A patch of helix, strand and loop on the ribonuclease P protein component from Alphaproteobacteria is the surface this 92-residue minibinder covers. It is rich in arginine and lysine, with a few hydrophobic side chains among them. Every structure and binding effect here is computed, and none is measured.

Target sequence: MTRPAVERLKRRAEFVALSRAKRSTAQPGLVLQAAKRRDLPGPTRPGLTDNAVRIGFTASKKVGGAVQRNRAKRRLRAIADEVLVPHAKSGVDFVLIARAGTLDRRFDDLRTDMEKAMKRLKVWTISDDRNTTPNAHQPSRQDGRGSSE

Starting binder: SEKEERKEIYKILRKILVLAAEKGEDKLFDAIQEYFYNRGINFNFSDETMERMKKIVFSSPKFSKKTKEDFKAILFLHENADFDEDEDEEEQ

Structure prediction before any mutation:
């Protein structure tokens, strides 16, 4: 079972391109943006393979100061590693945006936010090398909890 | 120096962008937005200035749908921080 390679979006132009793709959903603890790589302008995504997951992280200024924003982004990175990466549809670039509520929201609720966002944008997959769940009981709706795991 | 020249160009373009919003100059506004976008430039307006431009641009029939959609990129960059590295985003 192989976890996909993860690439970080590092340029503001990449973040802007995703924001203009207009595939976005807001959840109480995060905003998820997604776009097909082939639909994005500009070929400046070095190291991309069809199987790689590309993710950018940024934080709303409403989160607070630099310390608070960094903490919020760390929480989103953890959620992305746990939920987004194993389920990400191939060939899609993502941006996660921390919101004012990211710091105060329970980690279990952030997990639920992530799954809901991915399903709403139709970027959630079940039967891919990225899916780390056995297939004995598919997690298409999530069983509602990822707590304490 | 090239860094000093870029800072002066950006300063001038920011002033012209604000004036273009105030004057309802759709094509000029959009051209400056595209210049900033194509170069990945940080838009670094004060909150007061951004709120003023937002109000004008989204409420005015003088600005095209394209210009309004492009301006959302400026708002995105203003409302969020701590993107991973950008070569030209530092403002002093």
């Amino acid at each position: 079972m192989t976890r996909p390679a993860v690439e970080r979006l590092k340029r503001r132009a990449e973040f802007v391109a995703l924001s203009r793709a207009k595939r976005s959903t807001a959840q109480p603890g995060l905003v998820l943006q997604a776009a097909k790589r082939r639909d994005l302008p500009g070929p400046t995504r070095p190291g991309l393979t069809d199987n790689a997951v590309r993710i950018g992280f940024t934080a709303s200024k409403k989160v607070g100061g630099a310390v608070q924003r960094n903490r919020a982004k760390r929480r989103l990175r953890a959620i992305a590693d746990e939920v987004l990466v194993p389920h990400a549809k191939s060939g899609v670039d993502f941006v996660l945006i921390a919101r004012a509520g990211t710091l105060d929201r329970r980690f279990d609720d952030l997990r639920t936010d992530m799954e809901k966002a991915m399903k709403r944008l139709k970027v959630w997959t079940i039967s891919d090398d990225r899916n780390t769940t056995p297939n004995a009981h598919q997690p298409s709706r999530q069983d509602g909890r990822g707590s304490s795991e | 120096s090239e860094k000093e020249e870029r800072k002066e160009i950006y300063k001038i373009l920011r002033k012209i962008l604000v004036l273009a919003a105030e004057k309802g100059e759709d094509k000029l506004f959009d051209a400056i937005q595209e210049y900033f976008y194509n170069r990945g430039i940080n838009f670094n307006f004060s909150d007061e200035t951004m709120e003023r431009m937002k109000k004008i641009v989204f409420s005015s029939p003088k600005f095209s749908k394209k210009t309004k959609e492009d301006f959302k990129a400026i708002l995105f960059l203003h409302e969020n921080a701590d993107f991973d590295e950008d070569e030209d985003e530092e403002e002093q």

The binder's fourth helix lays F76 and L77 against target F15, V16, S19 and I97, while its acidic tail runs past target T58 to K61. Each candidate carries one or more swaps in the binder and is compared with the parent sequence, the best design so far.

The first candidate combines F76E, D82T, F83L and D84A, and is predicted to weaken binding greatly. It puts a charge where F76 meets target F15 and I97, shrinks F83, and gives up D82's salt bridge to target R69. No reliable bound structure emerges, and the blame cannot be divided.

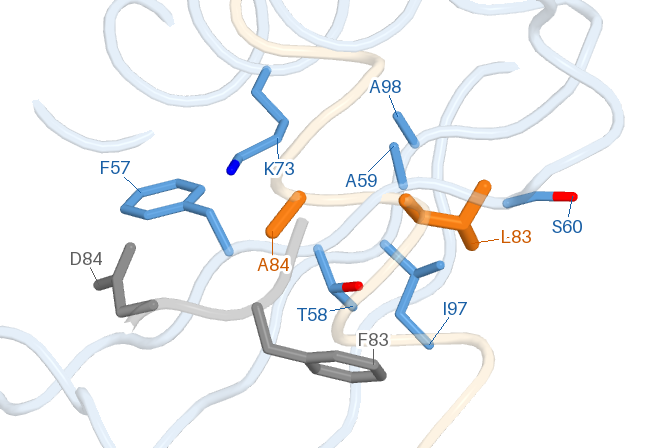
F83L and D84A, overlaid on the parent's pose near target T58, A59 and K73, with old side chains gray, new ones orange and target residues blue. The close-ups each come from a single predicted structure, whose polar contacts are dashed; the description keeps to bonds found in a majority of the models.

E69K alone is expected to hurt. E69 forms a salt bridge with target K22, so lysine probably turns attraction into repulsion, although the new placement is uncertain.

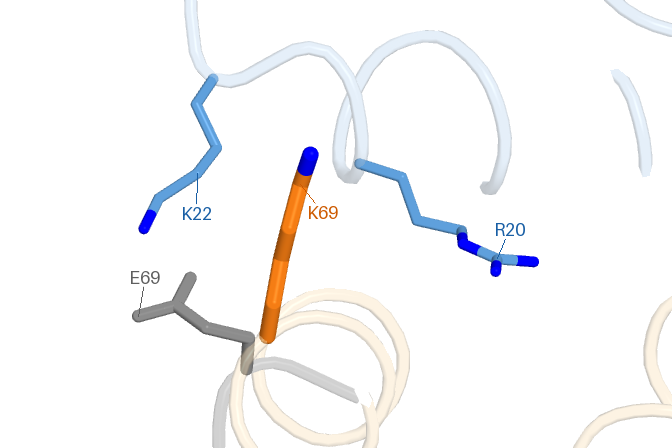
E69K beside target R20 and K22.

Together, N38A, A81G, D82I and D86E are predicted to impair binding severely. In the parent sequence, A81 hydrogen-bonds through its backbone to target T58 and A59, and D82 pairs with target R69. Disturbing this stretch may be costly, but the complex is too uncertain to show how.

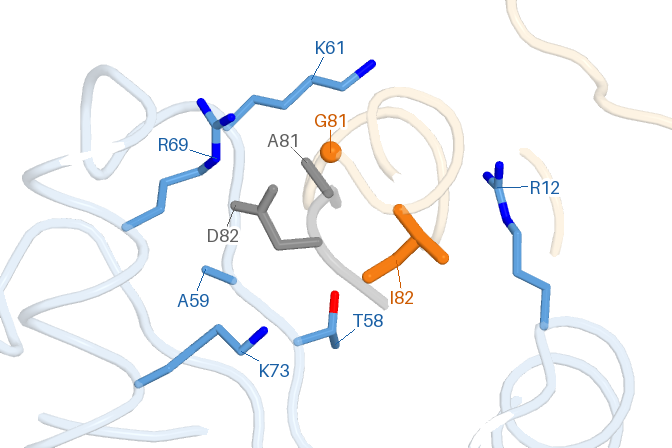
D82I and A81G on the parent's pose, near target T58, A59, R69 and K73.

With E79N, the design is predicted to bind worse. E79 shares a backbone hydrogen bond with target K61, which asparagine could also make. No dependable pose shows what changes, though losing a negative charge near this basic surface may matter.

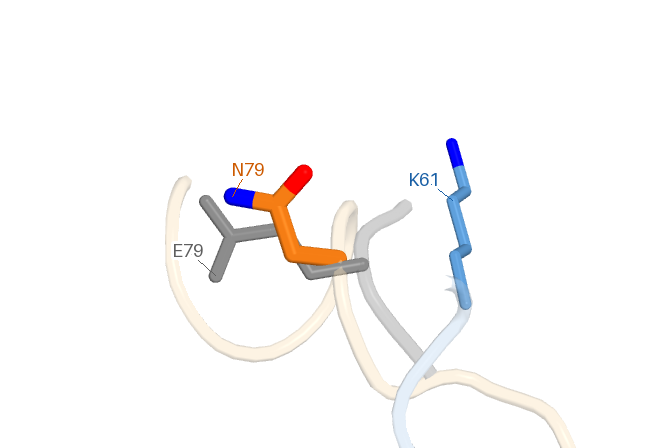
E79N next to target K61.

A candidate carrying A73L, H78Y, A81G and F83D is predicted to be very harmful. It adds bulk where A73 meets target R20 and replaces the ring lying against target R12, F15 and T58 with a small acid. Either could disrupt packing, but the binder cannot be placed reliably.

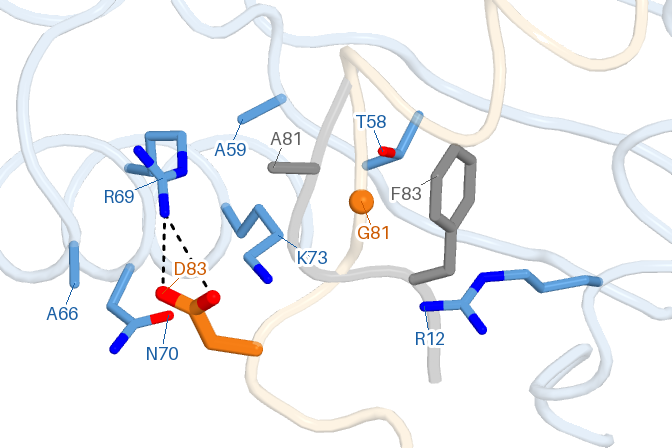
A81G and F83D near target R12, T58, A59 and R69.

Pairing N38P with E90D is predicted to strengthen binding greatly. Neither original residue holds a steady contact. Afterward, P38 only grazes target A13, D90 has no lasting partner, and F76 loses its contact with target I97. These contacts do not explain the gain. Both swaps enter the parent sequence.

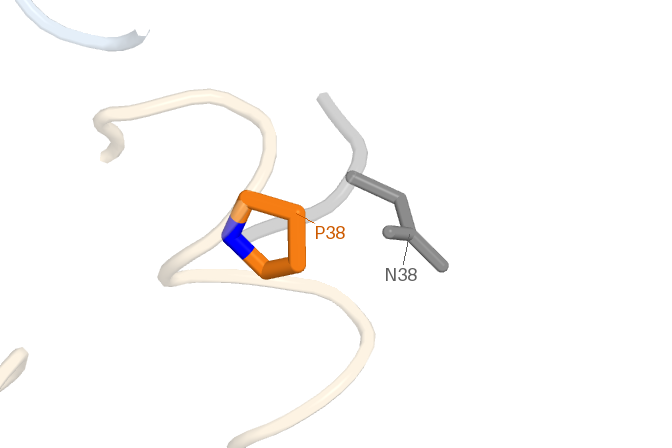
N38P, with no target residue close enough to draw.

D70W is predicted to weaken binding. Aspartate forms a salt bridge with target R20, whereas tryptophan only rests against it. Although F76 regains target I97, the charge pair appears to be worth more than the added packing.

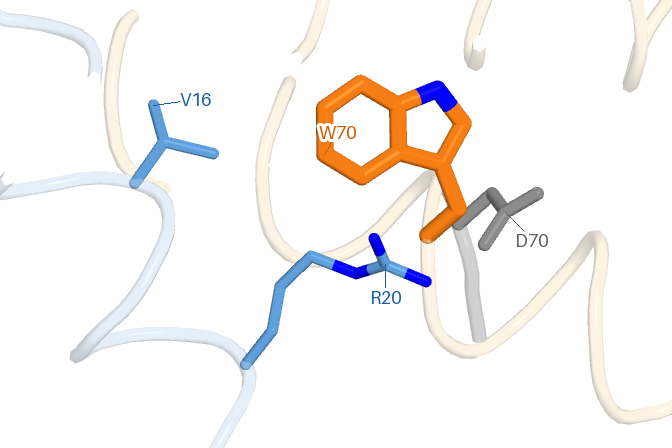
D70W beside target V16 and R20.

Y37F, N42R, A73T and D82V, made together, are expected to help. F37 keeps tyrosine's contacts with target V16 and R20, and R42 leans on target R12 despite their like charges. T73 adds contact with target S19 and a hydrogen bond to target K22. As the binder shifts, position 82 trades its salt bridge with target R69 for backbone hydrogen bonds to target T58 and A59. Binder E34 and D47 gain salt bridges to target R20 and K61 respectively, while E69 loses its bridge and F76 leaves target F15 and S19. No single swap can take the credit, and all four are carried forward.

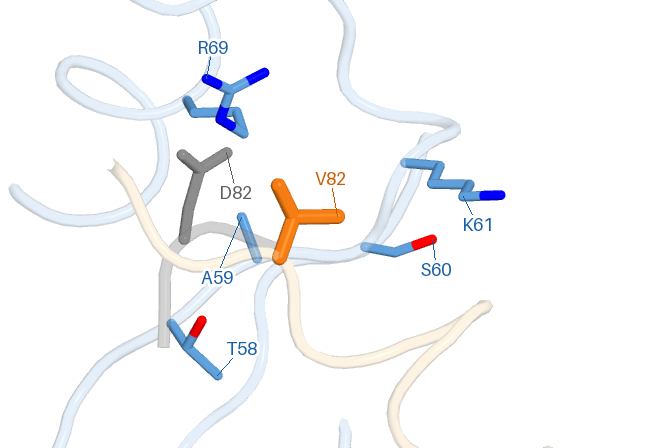
D82V near target T58, A59, K61 and R69, with the old binder overlaid on the new pose.

The combination of K72W, V82W, F83G and D90Q is predicted to bind far worse. Tryptophan may crowd the place where V82 meets target K61 and R69, and glycine removes the ring touching target R12 and F15. Without a trustworthy pose, both explanations remain tentative.

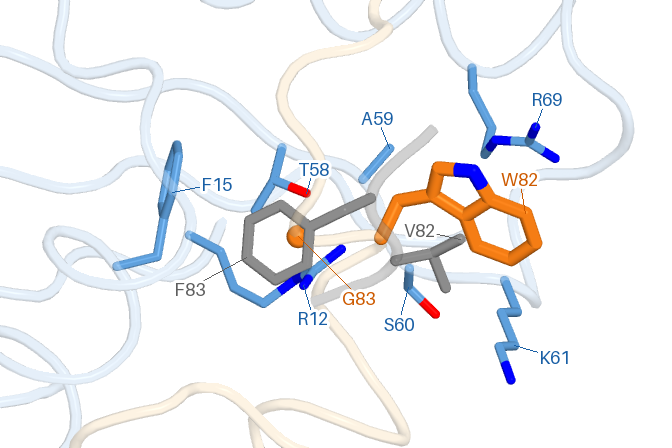
V82W and F83G among target R12, F15, K61 and R69.

P38D, A81P, V82D and F83Y are jointly predicted to impair binding. D82 forms salt bridges with target R69 and K73 but lacks valine's backbone bonds to target T58 and A59, and L77 loses target S19. P81 touches target K61, while Y83 keeps target F15. New charge pairs apparently do not make up for the rearrangement.

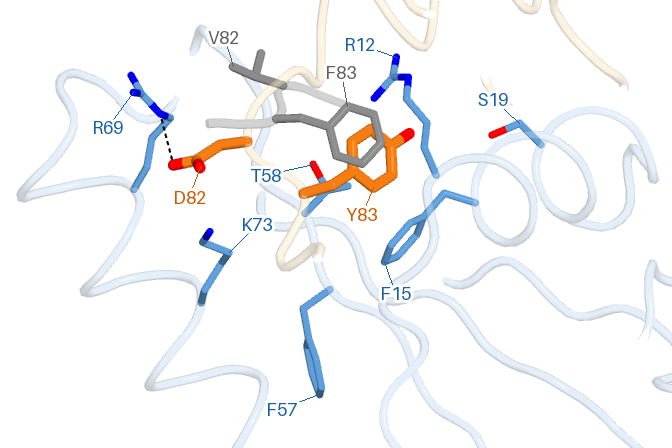
V82D and F83Y near target F15, T58, R69 and K73.

D47F with V82I is expected to hurt badly. The first removes the salt bridge to target K61, and the second enlarges a side chain lying against that same lysine. Either could be responsible, and the resulting pose is unclear.

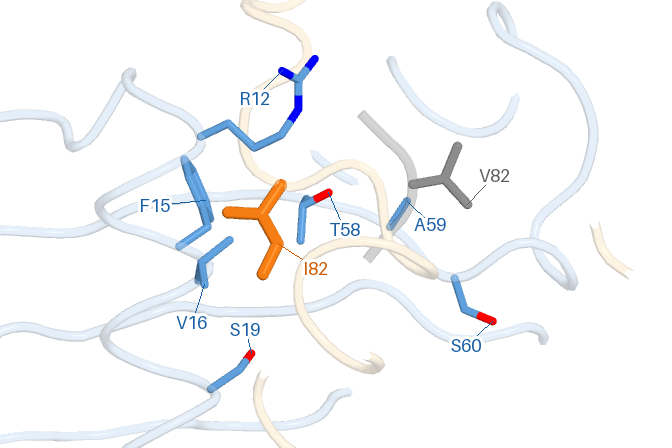
V82I on the parent's pose, near target R12, F15, T58 and A59.

The single swap T73Q is predicted to weaken binding sharply. Threonine nestles against target S19 and R20 and hydrogen-bonds to target K22, whereas glutamine merely brushes target S19. Both are polar, so the site seems to need a compact shape.

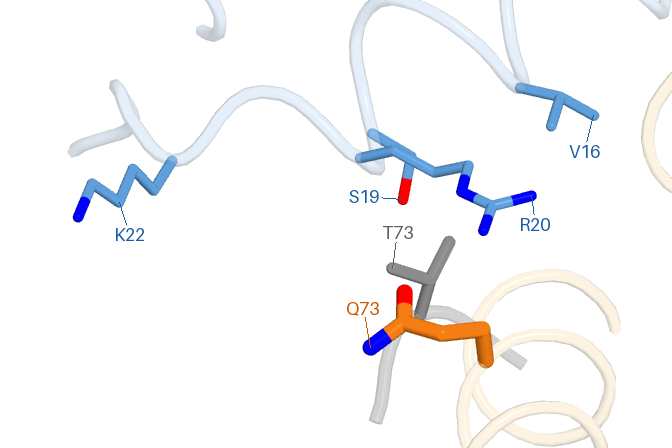
T73Q beside target S19, R20 and K22.

On its own, A81G is predicted to improve binding. Alanine and glycine both only skim target T58 and A59, but their neighbors adjust. N80 takes over from V82 in hydrogen-bonding to target T58 and reaches target I97, while V82's backbone bonds to target R12. Glycine's flexibility may let the tail settle differently. The swap joins the parent sequence. It also appeared in two poor candidates, where the accompanying swaps or the older background may have masked its value.

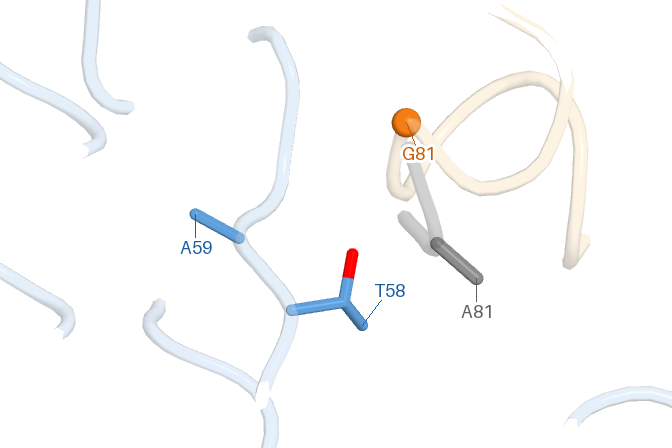
A81G near target T58 and A59, with the old binder overlaid on the new pose.

A candidate with P38N, G81I, E85D and E87D is predicted to bind much worse. I81 gains contact with target F15, but positions 82 and 85 lose their backbone bonds to target R12, and L77 leaves target S19. Bulk at 81 may displace the tail, though removing P38 could also contribute.

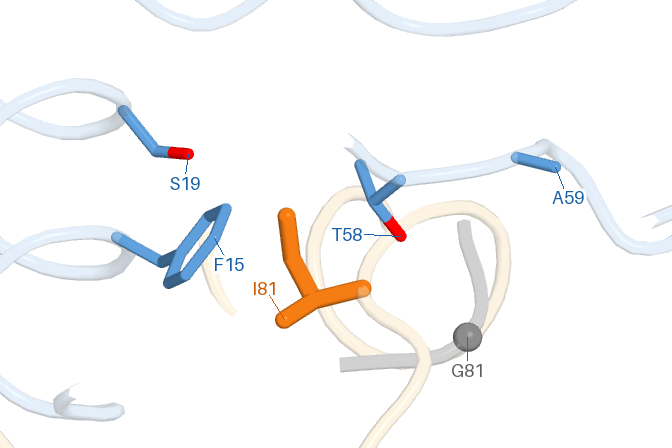
G81I among target F15, S19, T58 and A59.

Q33M is predicted to be harmless but no help. Neither side chain makes lasting contact with the target, and the parent sequence keeps glutamine.

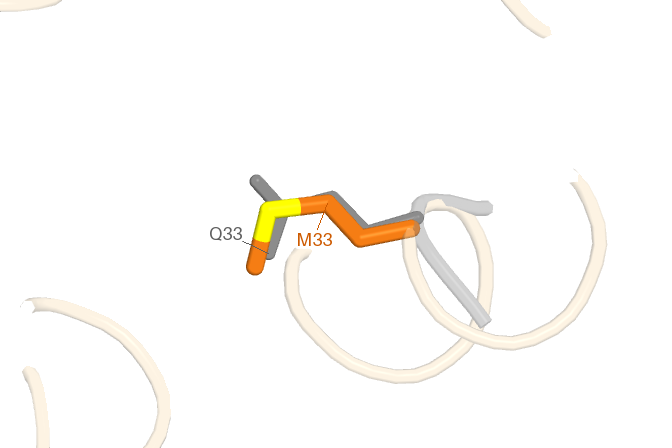
Q33M, with no target residue near enough to show.

Combining E69M, N80F, F83L and E87H is predicted to be harmful. M69 engages target K22 and H87 meets target R11 and R12. However, F80 lacks asparagine's backbone bond to target T58, position 83 moves from target R12 to R69, and the shifted binder loses D47's salt bridge to target K61. The losses may outweigh the gains.

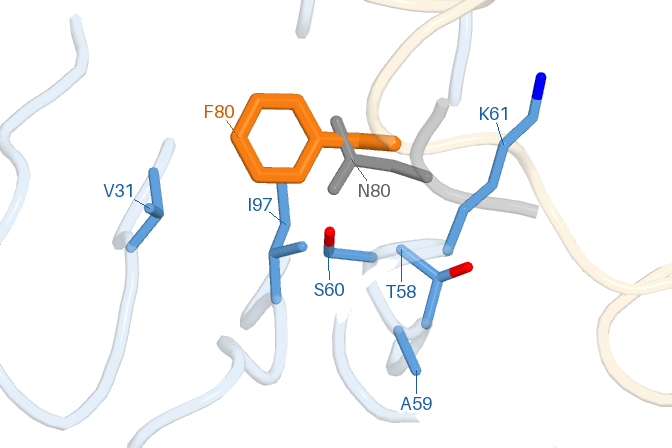
N80F near target T58, S60, K61 and I97.

The best design overall carries Y37F, N38P, N42R, A73T, A81G, D82V and E90D, and is predicted to bind far better than the starting binder.

Final sequence: SEKEERKEIYKILRKILVLAAEKGEDKLFDAIQEYFFPRGIRFNFSDETMERMKKIVFSSPKFSKKTKEDFKTILFLHENGVFDEDEDEDEQ

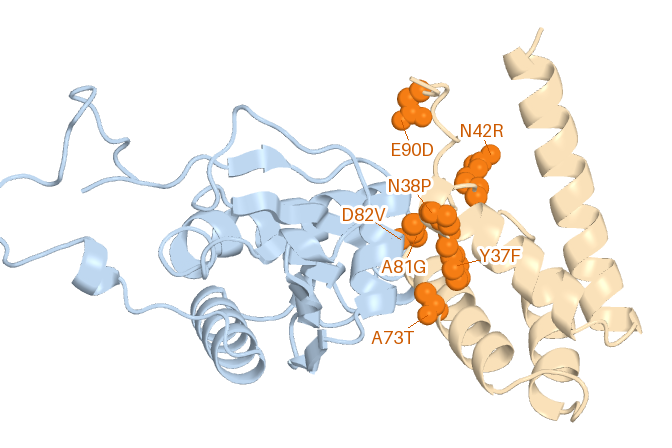
The final complex, with the target pale blue, the binder pale orange and side chains that differ from the start as orange spheres.

Against this target, the predictions favor hydrophobic packing bordered by well-placed acids. Binder F37 and L77 cover target V16, F76 meets target I97, V82 meets target F15, and F83 lies against target R12. Around them, E34 and D70 pair with target R20, and D47 and D84 with target K61. Single swaps support acids at 70 and 79, and at 69 in the starting pose, along with compact threonine at 73 and glycine at 81. The backbone from E79 through the tail supplies hydrogen bonds to target K61, T58 and R12. P38 and D90 are favored as a pair, for reasons the contacts leave open.

The predictions argue against removing those acids or lengthening the side chain at 73. Less certainly, since the swaps come in groups, they also disfavor adding bulk at 80 to 82 and replacing the phenylalanine at 83.